Side-chain changes in a nanobody against a phage tail assembly chaperone

The target is the phage tail assembly chaperone protein (E, or 41 or 14) from the Rhizobium/Agrobacterium group.

Target sequence: MVTVKLSREYRVGDVTFDAVELREPTYKDAFMDGIGRPEEWQPAGKGSVMRISYPDVIDKYLQKLITSPGYEKIGQISAADAVRLERAVCDFFREPVE

Starting nanobody, numbered sequentially along the chain: ELQLVESGGGLVQAGGSLTVSCAASGSIVNILEMGWSRQAPGKERELVAEIFDDGSIDYADTVKGRFTISRDNAKNTLYLQMNSLKPEDTAMYYCAAFQFVRDKYIMVRYWGQGTQVTVSG

Predicted complex (target, then binder):
């Protein structure tokens, strides 16, 4: 489980939160449900590379992985906080180098 | 597409200060976040600092209180002021930017070529 601290406190209805908790994705989430990887590498100009992530794939994972405060509560978070969630989702799929 | 060019690296003695810069050019719209990562020989790249389009800032614990990230939007330039430098800060420092590409509905992270910071002592 990973906790993503947000830049501020949010209030939605009678729920208040300043962090989002994510469970780890399972084989079922990624393969059986067919969501796949949220990011990929592609060539950029001049021999460099870039990392592409897909907003709709990120959102499918957020729907499944958020254990707190609930996916239905995060619609009003800032775009900056959404970027923090994007990183957390993608980090589950990177091989640890330890 | 977005281009990032780092500069300002060099050799500095332990306890010293150095500022590295990153100039952004090309397609510079919808940049959601910019930041610095570093990679020492034989180690994995680690996030050092980032600044978001709303002005919020995150630092790695290893640099808090010593490093300051800032952005000059008029010059499209990102800075990292590094104070109280230690030999373990020796690394290649990479600038990165995270951009929403609206017409393709994707998000893209770009990196620059890096600038070397070497802390002796």
């Amino acid at each position: 489980m990973v906790t993503v601290k947000l830049s501020r406190e949010y209030r939605v209805g009678d729920v208040t939160f300043d962090a989002v908790e994510l469970r780890e994705p399972t084989y079922k989430d990624a393969f059986m449900d067919g969501i796949g990887r949220p990011e990929e590498w592609q060539p950029a100009g001049k021999g460099s590379v870039m990392r592409i992530s897909y907003p709709d794939v990120i959102d499918k994972y957020l729907q499944k992985l958020i254990t707190s405060p609930g996916y239905e509560k995060i619609g009003q978070i800032s775009a900056a906080d959404a970027v923090r969630l994007e990183r957390a989702v993608c980090d589950f799929f990177r091989e640890p180098v330890e | 597409e977005l281009q990032l060019v780092e500069s300002g690296g060099g050799l500095v003695q332990a306890g010293g200060s150095l500022t590295v810069s990153c100039a952004a050019s090309g397609s510079i719209v919808n940049i959601l976040e910019m930041g610095w990562s570093r990679q020492a020989p034989g180690k994995e790249r680690e996030l050092v600092a980032e600044i978001f389009d709303d002005g919020s800032i995150d630092y790695a614990d290893t640099v808090k209180g010593r490093f300051t990230i800032s952005r000059d939007n008029a010059k499209n330039t990102l800075y990292l002021q590094m104070n109280s430098l230690k030999p373990e800060d020796t690394a290649m420092y990479y600038c990165a930017a995270f951009q929403f590409v609206r017409d393709k509905y994707i998000m893209v992270r770009y990196w620059g070529q890096g600038t070397q910071v070497t802390v002796s002592g």

All structures and binding effects here are computed predictions, not measurements.

The first trial changes Phe98 to Leu in the nanobody's CDR3, where the ring rests on target Val83 and Glu86. The model expects binding to hold. Leucine keeps the Val83 contact while binder Met107 picks up Glu86, which may compensate. The parent sequence, meaning the best design so far, stays as it is.

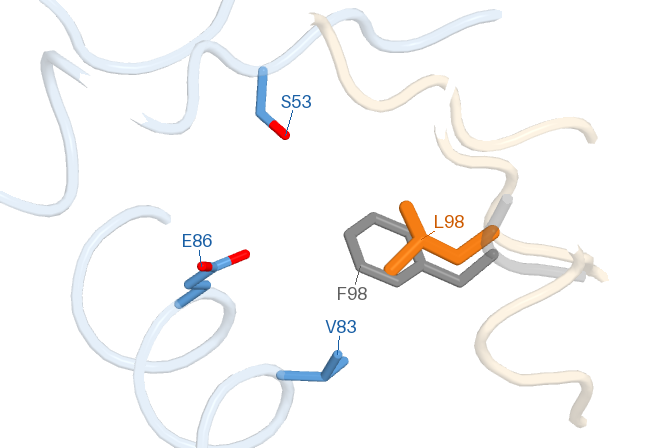
Phe98 to Leu beside target Ser53, Val83 and Glu86, with the old side chain gray, the new one orange and target residues blue. In every panel, a dashed line is a polar contact in that particular model; the discussion ignores those that don't recur across predictions.

Next is Glu33 to Ser in CDR1, where the glutamate forms a salt bridge with target Arg87. The predicted consequence is a gain in binding, and this becomes the parent sequence. Serine only grazes target Val83, while binder Arg109 now packs against target Arg51. Binder Glu50 already pairs with Arg87, so a second carboxylate may cost more to bury than it returns.

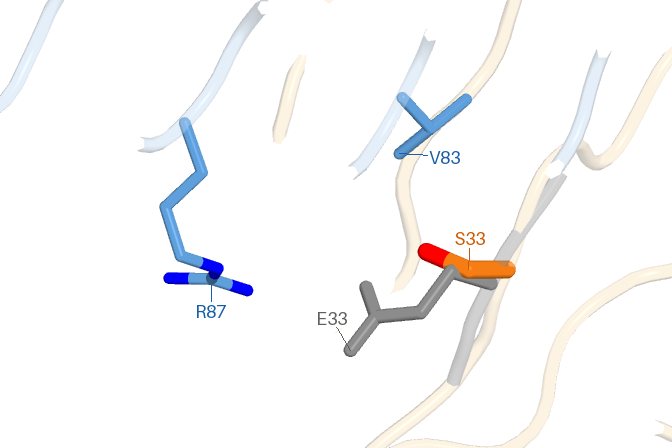
Glu33 to Ser beside target Val83 and Arg87.

Phe52 to Trp enlarges a CDR2 ring that lies across Ala80, Val83 and Arg84 on a target helix. The variant is predicted to be a far worse binder than the parent sequence. The model cannot place it on the target with confidence, so I can only suggest that the indole is too big for this spot.

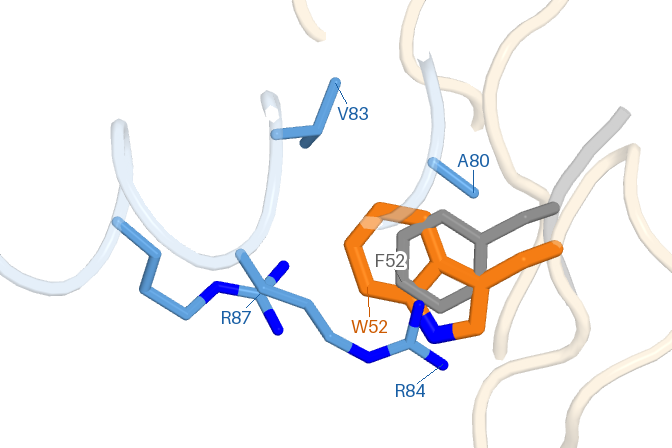
Phe52 to Trp beside target Ala80, Val83, Arg84 and Arg87.

Ser56 to Trp, also in CDR2, replaces a hydrogen-bond partner of target Arg84. The model expects binding to fall sharply. Tryptophan packs against target Ser7 and Arg84, and small contacts appear elsewhere, but the hydrogen bond goes and binder Asp54 leaves target Ala80. The bulk probably unseats the loop.

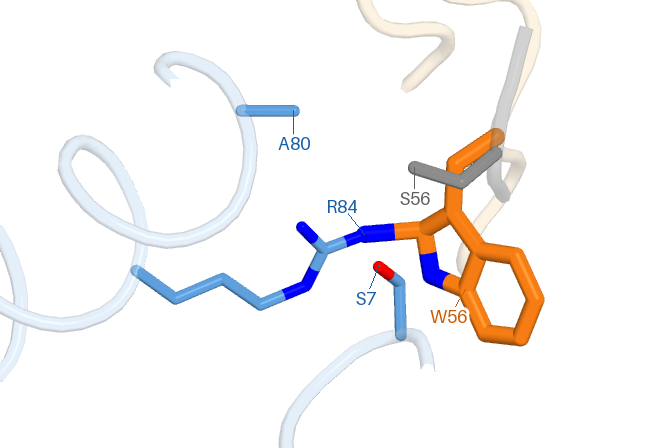
Ser56 to Trp beside target Ser7, Ala80 and Arg84.

Met107 to Val alters a CDR3 residue that pairs backbone to backbone with target Ser53 and touches Pro55. The computed result is a large loss of binding. No reliable bound arrangement emerges, though a short side chain branching next to the backbone could plausibly fit poorly here.

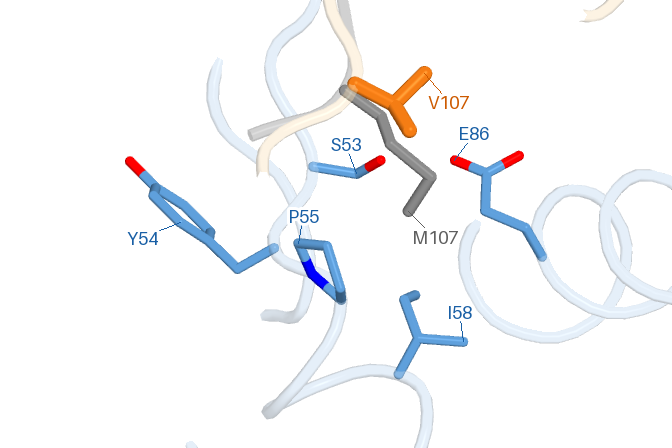
Met107 to Val, laid onto the parent sequence's pose, beside target Ser53, Pro55 and Glu86.

Val108 to Gly removes the CDR3 side chain that sits against target Met50. This variant is modelled as a worse binder than the parent sequence. Glycine merely brushes target Arg51, and binder Gln113 loses a hydrogen bond to the backbone of target Lys46, although binder Tyr110 gains target Ala44. Lost packing and a floppier backbone are both likely costs.

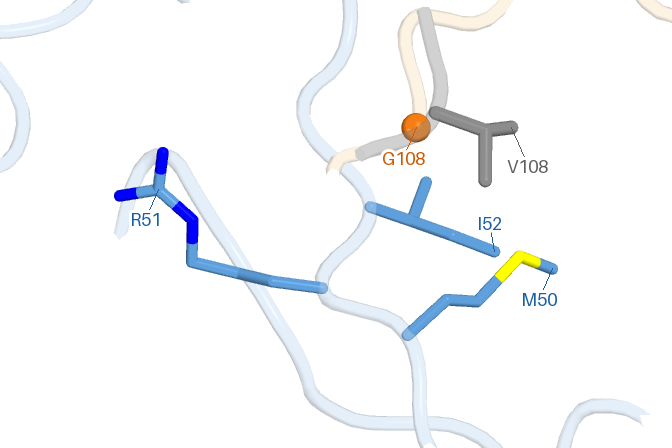
Val108 to Gly beside target Met50, Arg51 and Ile52.

Ile106 to Met swaps the CDR3 residue lying on target Ile52 and Tyr54. The model expects binding to stay level. Methionine covers the same residues, so either hydrophobic shape seems to serve. Ile106 stays.

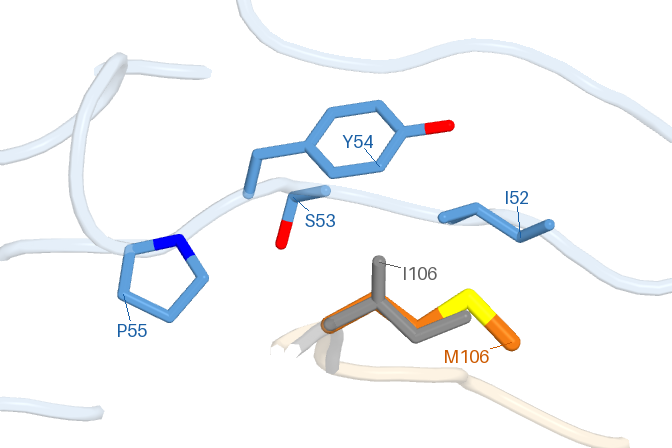
Ile106 to Met beside target Ile52 and Tyr54.

Ser33 to Arg revisits the CDR1 position that now lightly touches target Val83. The predicted effect on complex formation is a large loss. There is no trustworthy pose to inspect, but a long cation would probably crowd the site and repel target Arg87. Of the three residues tried here, the small neutral one fares best.

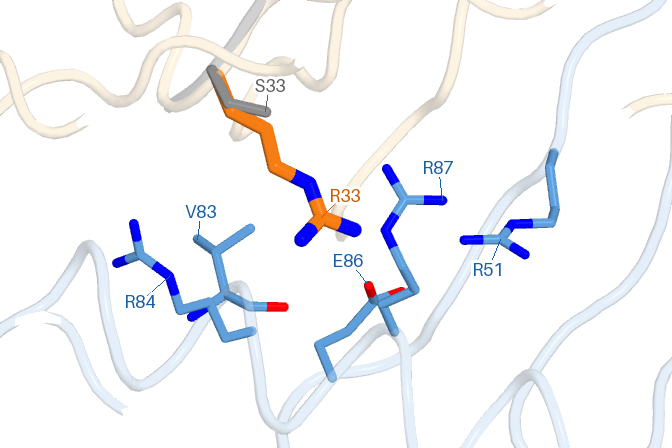
Ser33 to Arg, laid onto the parent sequence's pose, beside target Arg51, Val83 and Arg87.

Ser56 to Asn puts an amide where the hydroxyl bonds to target Arg84. The variant is predicted to bind less well than the parent sequence. Asparagine only skims target Ser7 and Arg84, and binder Asp54 and Arg109 lose their packing on target Ala80 and Arg51, respectively. Both larger replacements lose the hydrogen bond, suggesting that serine's short reach matters.

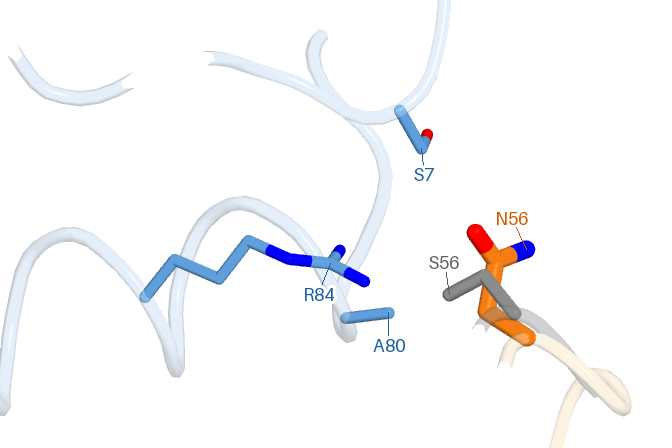
Ser56 to Asn beside target Ser7, Ala80 and Arg84.

Tyr110 to Ile replaces a CDR3 ring that leans on target Met50. The model expects about the same binding, so Tyr110 stays. Isoleucine makes only glancing contact with target Val49 and Met50, while binder Glu44 gains a hydrogen bond to the backbone of target Val97. Either the ring contributes little or the new bond offsets its loss.

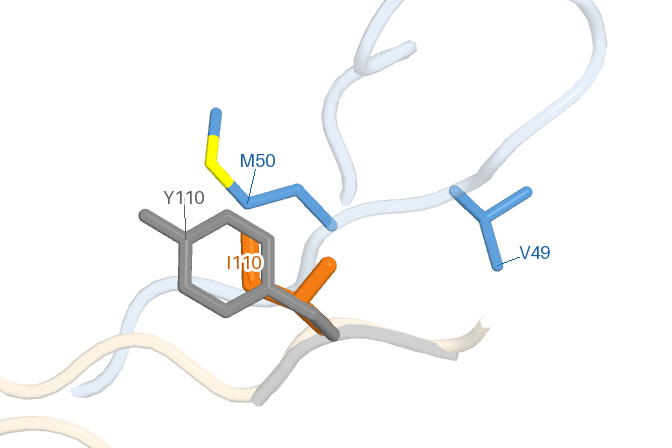
Tyr110 to Ile beside target Val49 and Met50.

Arg109 to Glu reverses a charge in CDR3. The arginine packs and pairs backbones with target Arg51 and forms a salt bridge with target Glu86, but sits near the positive charges of target Arg51 and Arg87. The computed consequence is a gain in binding, and the parent sequence now carries Ser33 and Glu109. Glutamate keeps the backbone bond and packing and forms salt bridges with both arginines. Turning repulsion into attraction likely outweighs losing the Glu86 bridge and binder Trp111's contact with Arg51.

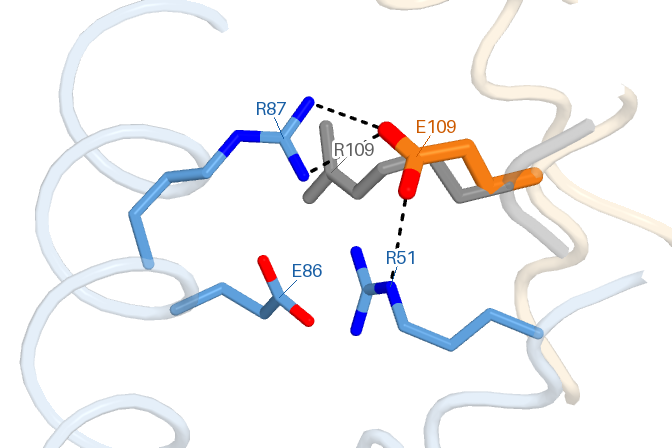
Arg109 to Glu beside target Arg51, Glu86 and Arg87.

Arg102 to Pro changes a CDR3 residue with no lasting target contact. The variant is predicted to bind about as well as the parent sequence and is not kept. Proline makes no steady contact either, and the loop apparently tolerates its stiffness.

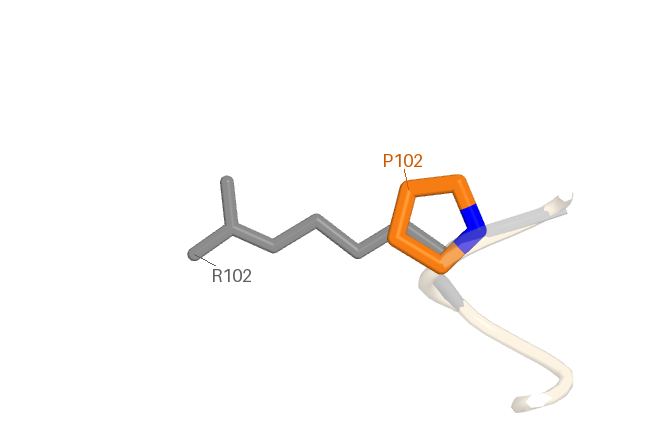
Arg102 to Pro, with no target residue close enough to draw.

Phe98 to Leu is tried on the updated parent sequence, where the ring touches target Ser53 as well as Val83 and Glu86. The model again expects binding to hold, and Phe98 stays. Leucine retains only Val83, but binder Glu50 packs against target Arg87 and binder Met107 against target Glu86, perhaps making up the difference.

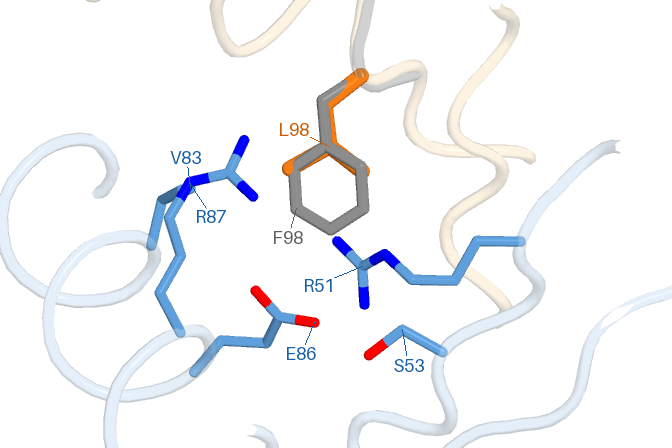
Phe98 to Leu beside target Ser53, Val83, Glu86 and Arg87.

Val101 to Ile lengthens a CDR3 side chain that has no consistent contact with the target. The prediction is no real difference in binding, so Val101 stays. Isoleucine finds no steady partner either, which probably explains the tie.

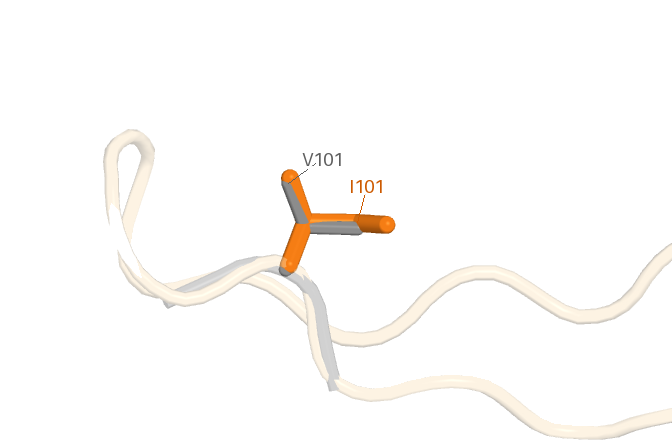
Val101 to Ile, with no target residue close enough to draw.

Met107 to Phe changes the residue that bonds to the backbone of target Ser53 and now packs against both Ser53 and Pro55. The variant is modelled as roughly equal to the parent sequence in binding, and Met107 stays. Phenylalanine keeps those contacts and adds target Glu86, while binder Phe98 loses Ser53. Unlike valine, both methionine and phenylalanine are long and unbranched at the beta carbon, which may be what this position needs.

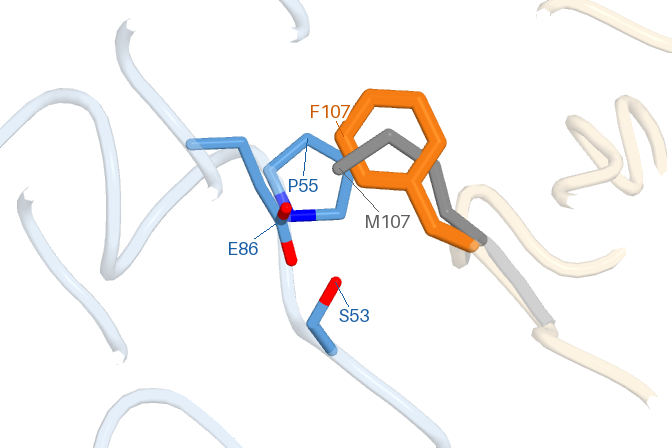
Met107 to Phe beside target Ser53, Pro55 and Glu86.

Phe98 to Tyr adds a hydroxyl to the ring lying against target Ser53, Val83 and Glu86. The model expects binding to fall. Tyrosine packs against target Arg51, Val83 and Glu86 and hydrogen-bonds to Ser53 and Glu86, while binder Met107 shifts its packing from Ser53 to Glu86. These richer contacts do not explain the loss, though burying the hydroxyl may be costly.

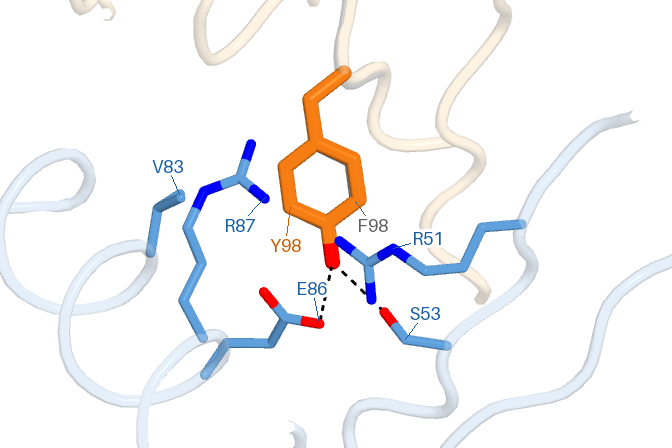
Phe98 to Tyr beside target Arg51, Ser53, Val83 and Glu86.

Asp53 to Ser removes a charge from a CDR2 residue that just reaches target Ala80. The predicted effect on binding is negligible, and the change is not kept. Serine touches Ala80 just as lightly, so the position looks peripheral.

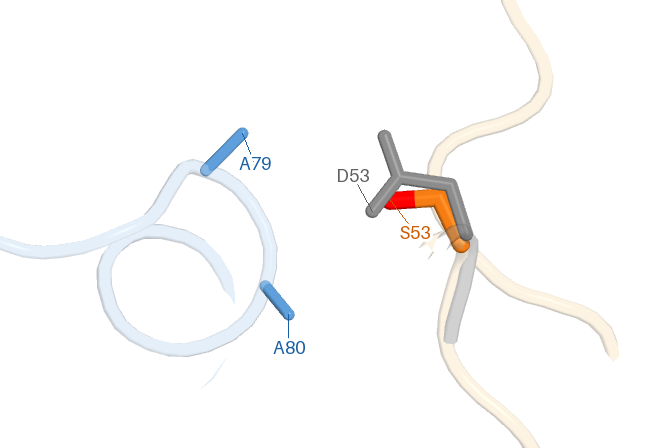
Binder Asp53 to Ser beside target Ala79 and Ala80.

Glu50 to Asp shortens the CDR2 side chain that forms a salt bridge with target Arg87. The variant is predicted to be about as good a binder as the parent sequence, so Glu50 stays. Aspartate keeps the bridge and binder Leu47 gains packing on Arg87, but binder Glu109 loses its own bridge to that arginine. The trade appears even.

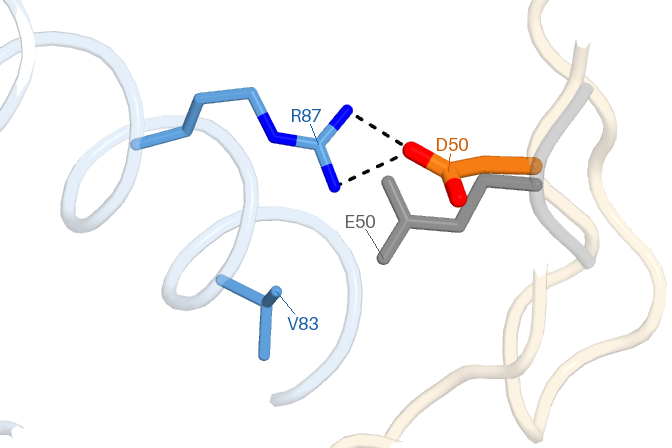
Glu50 to Asp beside target Val83 and Arg87.

The best design overall carries Glu33 to Ser and Arg109 to Glu. It is predicted to bind far better than the starting nanobody, and its interface is modelled with confidence.

Final sequence: ELQLVESGGGLVQAGGSLTVSCAASGSIVNILSMGWSRQAPGKERELVAEIFDDGSIDYADTVKGRFTISRDNAKNTLYLQMNSLKPEDTAMYYCAAFQFVRDKYIMVEYWGQGTQVTVSG

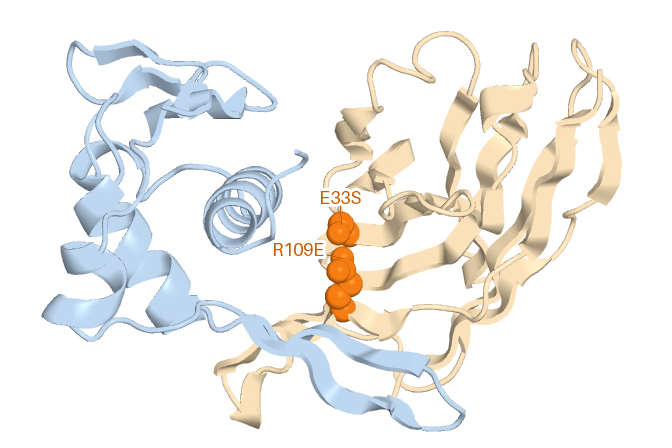
The whole final complex, with the target pale blue, the nanobody pale orange and the changed side chains, Ser33 and Glu109, as orange spheres.

The predictions favor a binder that meets this target's arginines with well-placed acids: Glu109 for target Arg51 and Arg87, Glu50 (or Asp) for Arg87, and the untested Asp58 for Arg84. Nearby binder position 33 does better with a small neutral serine than with glutamate or arginine. Against the target helix bearing Ala80, Val83 and Arg84, they favor Phe52, a small hydrogen-bonding Ser56, and a nonpolar Phe or Leu at 98.

Along the target strand from Met50 to Ser53, they favor CDR3 backbone pairing through binder positions 107 and 109, supported by hydrophobic side chains: Ile or Met at 106, Met or Phe at 107, and Val at 108. The changes tried at binder positions 53, 101, 102 and 110 make little predicted difference. What the model disfavors in the binder is Arg at 33 or 109, extra bulk at 52 or 56, Tyr at 98, Val at 107 and Gly at 108.